# Minibinder mutations against an OmpA family protein

The target is an OmpA family protein from Pseudomonadota, possibly a single domain of it.

Target sequence: MAVPPKNLSQDQIELLKDQGFALKEEGWTFDISSKVLFETDSLHLTPASRPALERVGKALMRVGINRLRLEGHTDSQGNVDYNRRLSVARAQSVAEALIAVGINRDHITARGLGMSRPVADNRTAAGRAENRRVAIIVASE

Starting binder sequence: MTLSDEEVDAMTHEELEELLKYYEEQGDEEMVELFKEFLPGPDDPNYEKEMKLFKDFLSMIYRRRRQ

Structure prediction before any mutation:
């Protein structure tokens, strides 16, 4: 089922690009490294990442984008069930920061996909770092 | 009603099981789902990591509810 928003305005598209979103099959997506987002082994956003997320959230609201799907991901190291749970909790932590600046809680969903959707080679350190991420996806409707 | 980070950190497994029963009686579906998905069993080979994650997540939910 295709998810891309039906008709974003040019202003909305330009804002998304300026914020680092890229159009993918599932919609406009901003992938953020977990290393950037979180303190080591934590759900705590770093002092740099919390205000950055808040700025993104305010920018999205300013152009009328207020429906988001968040997906957490891990690399393939460690326990599968733990990684799934960690990815859920981390996606929710990002969601809470966006809600705190005014995005309606009912308009954000958060899911954890654990290690099931790699985007890079888990056999390399660089690939694993790329897989450890939270995706912010603009949801339709 | 919410618990502080310190109160959550201090809870024993037995106290957490009692807290789950409380939320079941209250019909608090969000909390019941959190406990059932994230509270590790006593024989979990990753018990310490899972319990830390559970308590961190629980504290995050309580902070949200206080706002």
């Amino acid at each position: 089922m295709a998810v891309p928003p039906k008709n974003l305005s040019q202003d909305q598209i330009e804002l998304l690009k300026d914020q680092g979103f890229a159009l993918k099959e599932e919609g406009w997506t901003f992938d953020i490294s977990s290393k950037v987002l979180f303190e080591t082994d934590s759900l705590h956003l770093t002092p740099a990442s919390r205000p950055a997320l808040e700025r993104v959230g305010k920018a999205l609201m300013r152009v009328g984008i207020n429906r988001l799907r968040l997906e957490g991901h891990t690399d393939s190291q460690g326990n599968v069930d733990y990684n799934r749970r960690l990815s859920v909790a981390r996606a929710q932590s990002v969601a809470e920061a966006l809600i705190a600046v005014g995005i309606n809680r009912d308009h954000i969903t958060a899911r954890g996909l654990g290690m099931s959707r790699p985007v890079a080679d888990n056999r390399t350190a660089a690939g694993r770092a790329e897989n450890r991420r939270v995706a912010i996806i603009v949801a339709s409707e | 009603m919410t618990l502080s980070d310190e109160e959550v950190d201090a809870m024993t497994h037995e106290e957490l099981e009692e807290l789950l029963k409380y939320y079941e009686e209250q019909g608090d579906e969000e909390m019941v789902e959190l406990f059932k998905e994230f509270l590790p069993g006593p024989d979990d080979p990753n018990y310490e990591k899972e319990m830390k994650l559970f308590k961190d997540f629980l504290s995050m939910i309580y902070r949200r509810r206080r706002q």

Every structure and binding outcome here comes from computation rather than experiment.

Mutant 1. F38->E / N46->F is predicted to bind far worse than the reference, which is the starting binder. F38, on the binder's third helix, lies against target R85 and V88, while the binder's loop residue N46 only grazes target N79. The mutant has no reliable docked structure. Replacing a ring with a carboxylate may cost nonpolar contact, but the bulky new loop residue could also contribute.

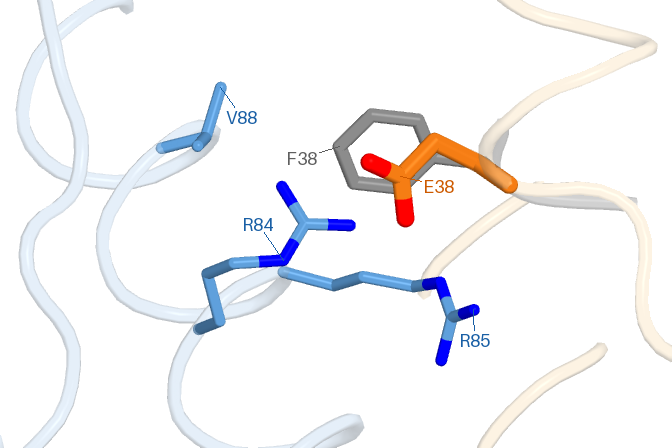
F38->E overlaid on the reference pose near target R84, R85 and V88, with the old side chain gray, the new one orange and target residues blue. Throughout, dashed lines are the polar contacts of just the one model drawn; the text counts only contacts that most of the models share.

Mutant 2. What is modeled here is L53->Y / M60->L, and it appears to impair binding severely. Both positions are on the binder's fourth helix. L53 nestles among target L43, Y82, R85 and L86, and M60 runs along target Q92, S93 and E96. The mutant cannot be placed on the target with confidence. Tyrosine may be too large and polar for the leucine's site, though its effect is not separable from that of shortening the methionine.

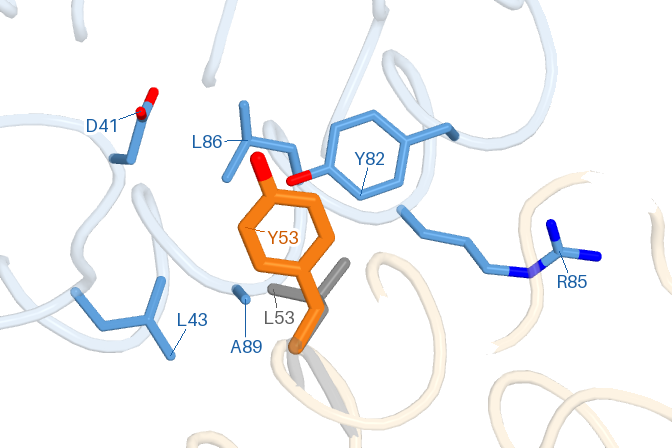
L53->Y overlaid on the reference pose, with target L43, Y82, R85 and L86.

Mutant 3. Owing to K52->R / R64->K, the predicted complex weakens sharply. On the binder's fourth helix, K52 hydrogen-bonds to the backbone of target D41, and R64 forms a salt bridge with target E96 while resting against the like-charged target R105. Both mutations keep their positive charge, yet no dependable binding mode emerges. This suggests that reach and hydrogen-bond geometry matter at one or both sites.

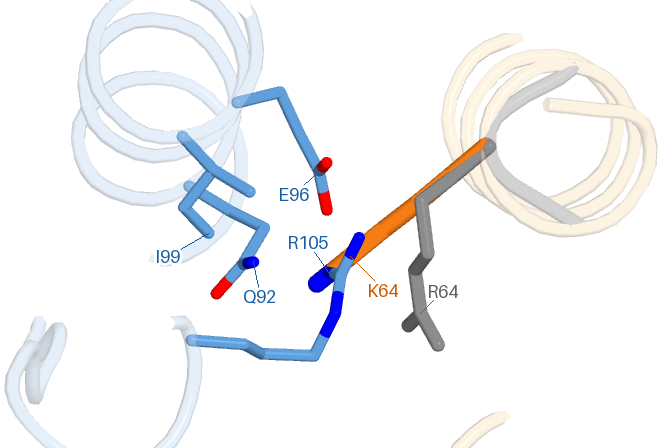
R64->K overlaid on the reference pose, with target E96 and R105.

Mutant 4. With F38->E / F57->T in place, the binder is expected to fall far short of the reference. F57, on the binder's fourth helix, covers target V88, A89 and Q92, so it shares V88 with the binder's F38. The mutant's placement is uncertain. Removing both rings plausibly leaves too little nonpolar surface to cover this stretch of target helix.

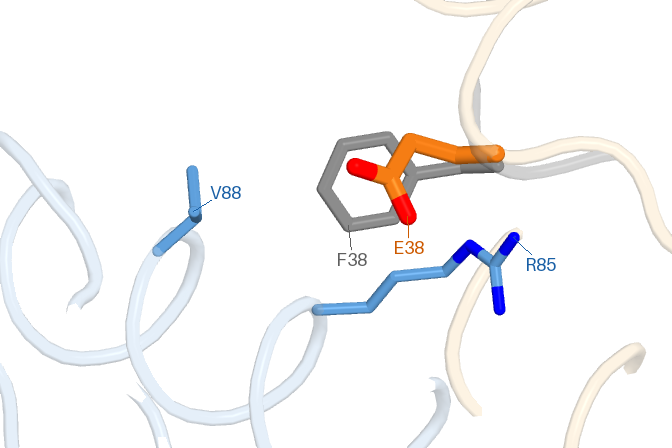
F38->E overlaid on the reference pose, with target R85 and V88.

Mutant 5. Relative to the reference, E37->K / D56->E seems in the model to strongly disfavor complex formation. E37, on the binder's third helix, makes a salt bridge with target R84 and a backbone hydrogen bond to target R85. D56, on the fourth, leans on target L43. There is no trustworthy structure of the new complex. A lysine facing two arginines is a likely source of repulsion, although the longer acid at binder position 56 is not cleared.

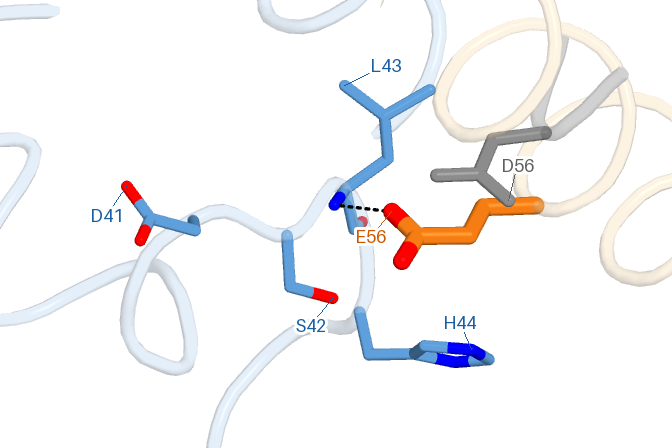
D56->E beside target D41, S42, L43 and H44.

Mutant 6. E50->A / D56->L comes out far worse than the reference in predicted binding. E50, on the binder's fourth helix, rests on target Y82 and pairs its charge with target R85. Alanine cannot make that salt bridge. Leucine at binder position 56 might seem a natural partner for target L43, but the pair yields no settled binding mode, so any benefit goes unseen.

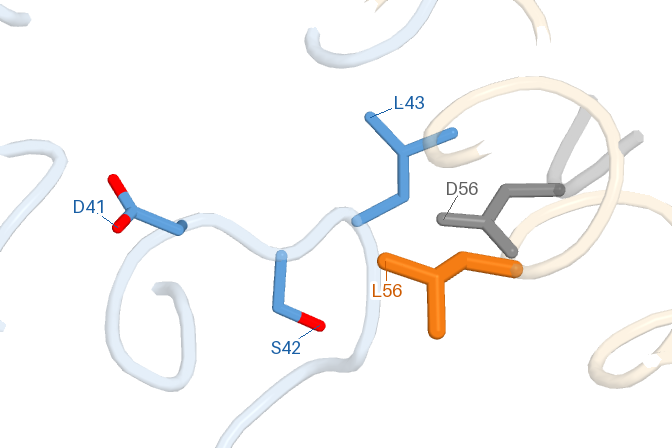
D56->L beside target D41, S42 and L43.

Mutant 7. The model of F38->D / E50->R points to greatly impaired binding. In the reference, both binder residues touch target R85, one through its ring and the other through its charge. The mutant is not docked convincingly. Aspartate offers little surface for target V88, and the new arginine puts a positive charge where R85 had an acidic partner. Either could account for the loss.

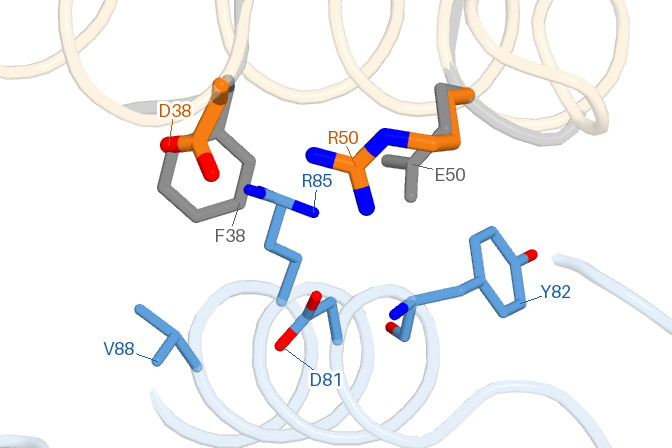
F38->D / E50->R overlaid on the reference pose, with target D81, Y82, R85 and V88.

Mutant 8. With L53->M / R64->Q, the computed complex becomes much weaker. Methionine keeps binder position 53 hydrophobic but trades a compact branch for a longer, more flexible chain. Glutamine at binder position 64 gives up the charge that pairs with target E96. The mutant lacks a well-defined position on the target. The site between target L43 and L86 may be selective for shape, but this pair does not isolate that effect.

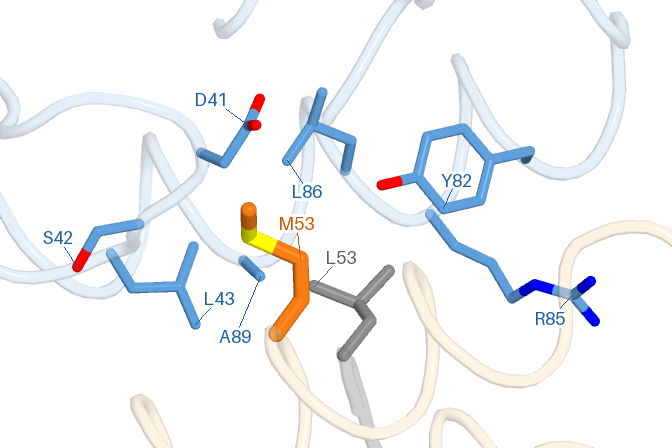
L53->M among target L43, Y82, R85, L86 and A89.

Mutant 9. Carrying E50->Q / M60->L, the binder is predicted to underperform the reference by a wide margin. The binder's Q50 still lies on target Y82 but loses the salt bridge with target R85. Its L60 touches target Q92, S93 and E96, just as methionine does. The missing charge pair is the visible difference and a plausible cause, although leucine may fit less well against the same neighbors.

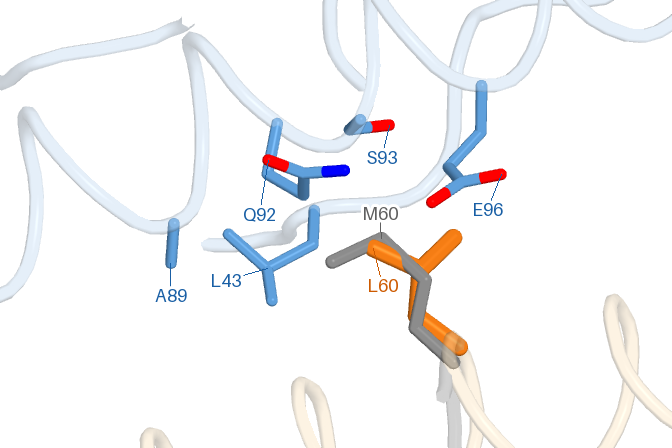
M60->L against target Q92, S93 and E96.

Mutant 10. Compared with the reference, K52->N / F57->L is computed to make complex formation much less favorable. The binder's N52 has no lasting contact with the target, so the hydrogen bond to the backbone of target D41 disappears. Its L57 keeps target A89 and picks up L43, but leaves V88 and Q92. Both side chains are shorter than those they replace, and lost reach may explain the result.

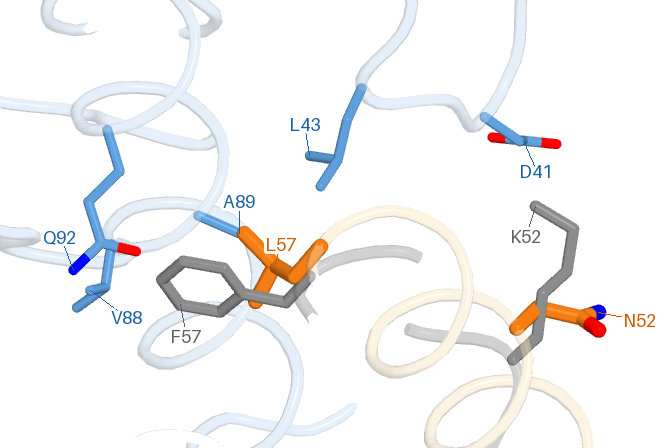
F57->L / K52->N with target D41, L43, V88, A89 and Q92.

Mutant 11. For F38->Y / K52->Q, the prediction is far worse binding than the reference. The binder's Y38 stays on target R85 and adds a hydrogen bond to its backbone, but no longer covers target V88. Its Q52, like asparagine, fails to hold target D41. The new hydrogen bond apparently does not make up for what the pair loses.

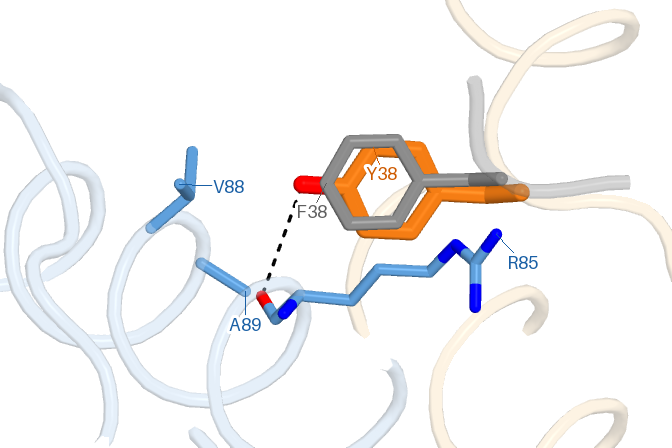
F38->Y with target R85, V88 and A89.

Mutant 12. Modeling L53->A / M60->Q suggests a large drop in binding. Alanine removes most of the side chain that sits among target L43, Y82, R85 and L86. Glutamine makes binder position 60 more polar where it meets target Q92, S93 and E96. No reliable arrangement of the two proteins results. An unfilled space at the center of the interface is a reasonable guess, with the glutamine's share unknown.

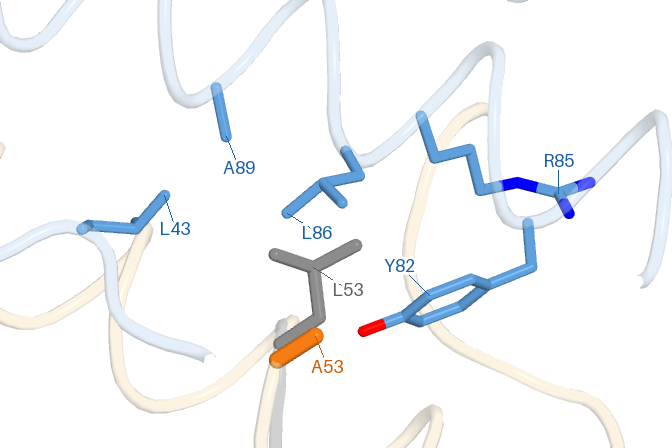
L53->A overlaid on the reference pose, with target L43, Y82, R85, L86 and A89.

Mutant 13. Owing to Y23->H / F57->Y, the predicted complex strengthens. Position 23, on the binder's second helix, has no persistent target contact with either residue. The binder's Y57 keeps a ring on target A89 and Q92 while giving up V88. Its hydroxyl may suit the polar surroundings of Q92, but no new hydrogen bond appears and the contacts do not explain the gain. Both mutations are carried forward in the new reference.

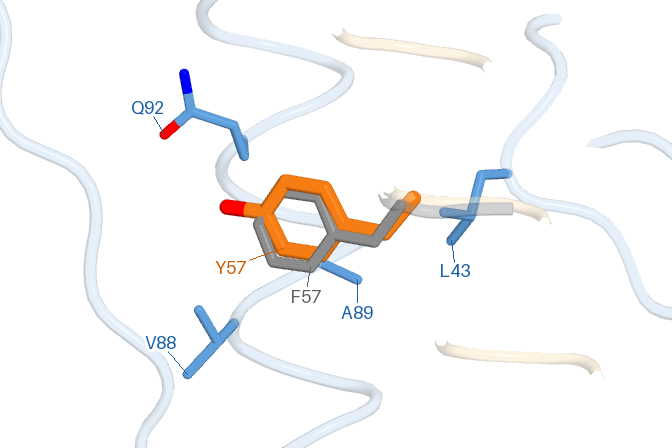
F57->Y with target L43, V88, A89 and Q92.

Mutant 14. With E37->D / F38->Y in place, the binder is expected to trail the new reference badly. The binder's D37 only brushes target R85, losing both the salt bridge with target R84 and the backbone hydrogen bond. Its Y38 again bonds to the backbone of target R85 and leaves V88. Aspartate has glutamate's charge but is one carbon shorter, so it seems unable to reach R84 here.

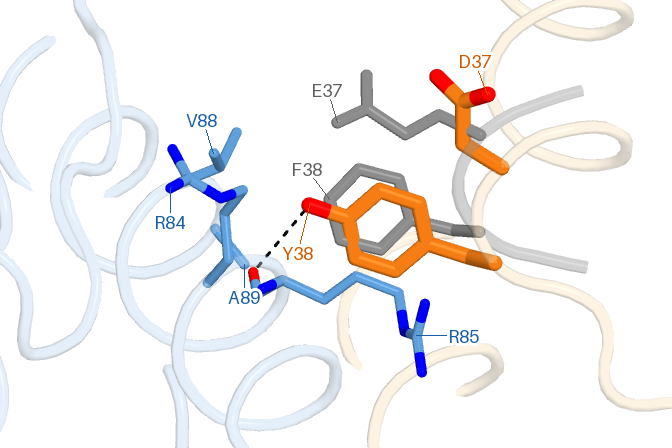
F38->Y / E37->D with target R84, R85, V88 and A89.

Mutant 15. Relative to the reference, L16->F / E18->K seems in the model to favor complex formation. Both positions lie on the binder's second helix, and neither holds a contact with the target before or after, so the contacts offer no explanation. A change in the binder's internal packing or charge balance is possible. This mutant becomes the reference, retaining H23 and Y57.

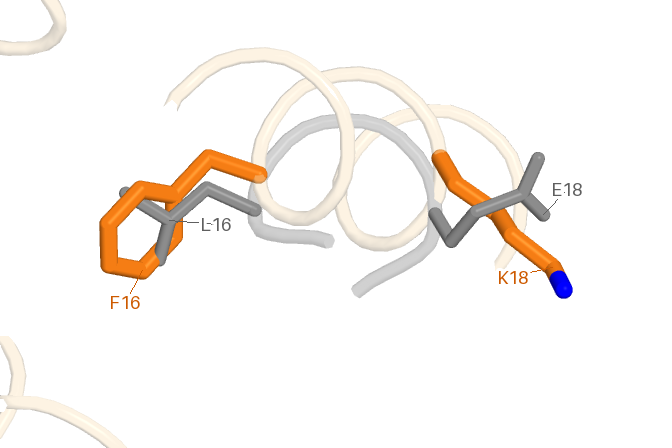
L16->F / E18->K, with no target residue close enough to be drawn.

Mutant 16. E50->T / M60->S is predicted to bind far worse than the reference. In this reference, the binder's E50 lies against target Y82 and R85 and forms a salt bridge with the latter, while M60 touches target Q92 and S93. T50 retains only a packing contact with R85, and S60 comes away from the target. The unchanged binder K52 also loses its hydrogen bond to target D41, suggesting that the shorter side chains unsettle the fourth helix more widely.

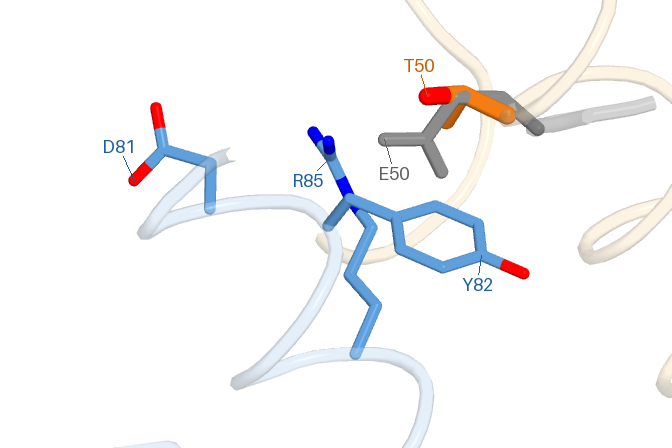
E50->T with target D81, Y82 and R85.

Mutant 17. What is modeled in this case is F38->E / K52->T, and it appears to impair binding greatly. The binder's E38 forms salt bridges with target R84 and R85, makes a backbone hydrogen bond to R85 and still touches V88. Its T52 lets go of target D41. Elsewhere, binder E30 gains a salt bridge with target R105, and binder E37 exchanges its earlier bonds for a backbone hydrogen bond to target R84. Binder E50 slips off target Y82. The new charge pairs seem not to repay the contacts lost in this rearrangement.

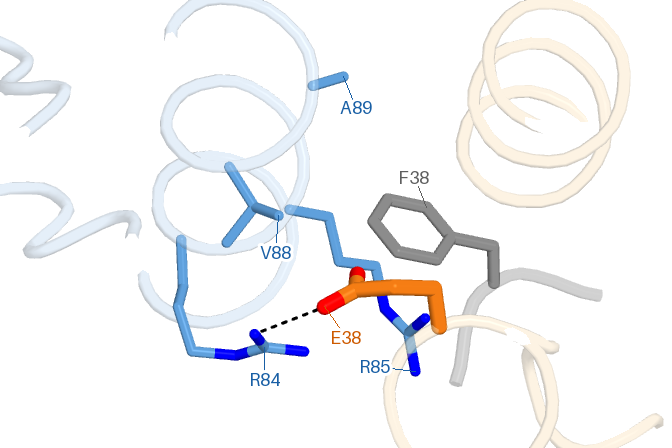
F38->E with target R84, R85, V88 and A89.

Mutant 18. With F38->Y / Y57->R, the computed complex weakens drastically. The mutations alter the binder rings that cover target R85 and V88 on one side and A89 and Q92 on the other, and the mutant has no dependable docked form. Arginine is probably a poor substitute for a ring over the small, nonpolar A89. However, tyrosine at binder position 38 also features in earlier losses, so the cause stays uncertain.

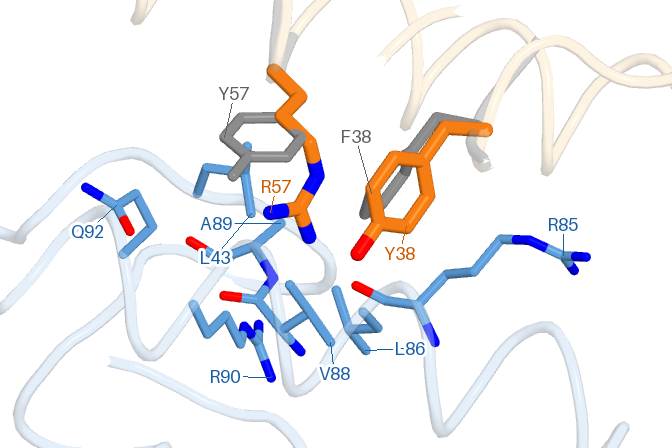
F38->Y / Y57->R overlaid on the reference pose, with target R85, V88, A89 and Q92.

Mutant 19. Bearing E50->G / R64->Q, the binder is predicted to underperform the reference, plainly but not drastically. The binder's G50 makes only glancing contact with target Y82 and none with R85. Its Q64 stays against target E96 without the salt bridge and leaves R105. Relief from the nearby like charge may offset part of the cost. Since both salt bridges go and the loss is comparatively moderate, they look helpful rather than indispensable in this background.

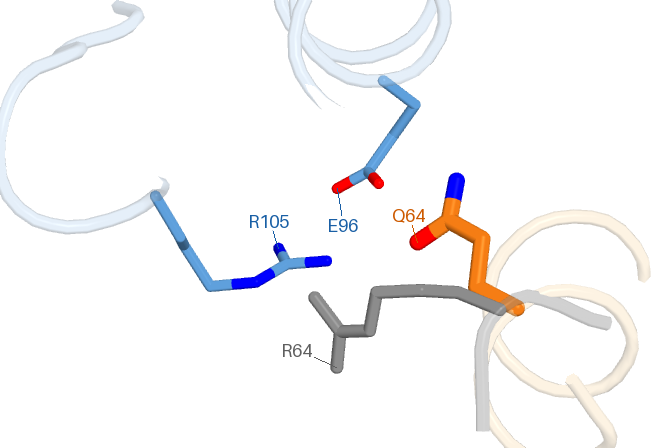
R64->Q with target E96 and R105.

The best design overall is mutant 15, which carries L16->F / E18->K / Y23->H / F57->Y. It is predicted to bind far better than the starting binder, and its interface is modeled with confidence.

Final binder sequence: MTLSDEEVDAMTHEEFEKLLKYHEEQGDEEMVELFKEFLPGPDDPNYEKEMKLFKDYLSMIYRRRRQ

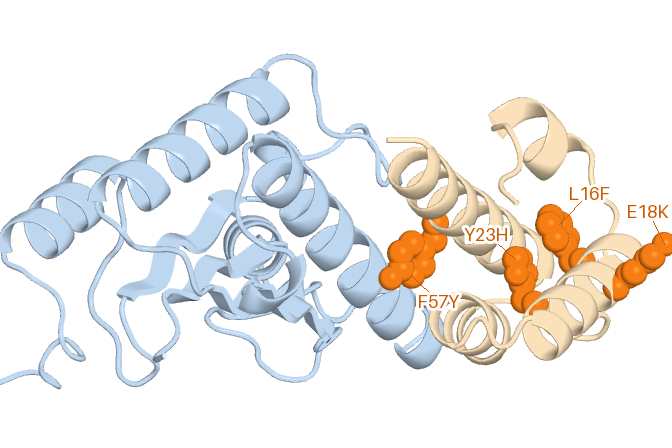
The whole final complex, with the target pale blue, the binder pale orange and the side chains that differ from the start as orange spheres.

The predictions favor a binder that lays its third and fourth helices against the target helix running from Y82 to E96 and the neighboring loop at D41 and L43. At the center, they favor leucine at binder position 53, phenylalanine at 38 over target R85 and V88, and an aromatic ring at 57 over target A89 and Q92, with tyrosine in the best design. Methionine at binder position 60 extends the contact to target S93.

Around this core, the favored binder has glutamates at 37 and 50 for target R84 and R85, lysine at 52 for the backbone of target D41, and arginine at 64 for target E96. Binder K49 and D56 rest on target Y82 and L43.

The predictions argue against shrinking the core side chains, reversing the charges that face the target's arginines, or assuming that a similar residue or an extra polar bond will help. Changes on the binder's second helix, away from the interface, feature in both predicted gains and merit exploring. Because every mutant carries a pair of mutations, the preference at any single position remains an inference.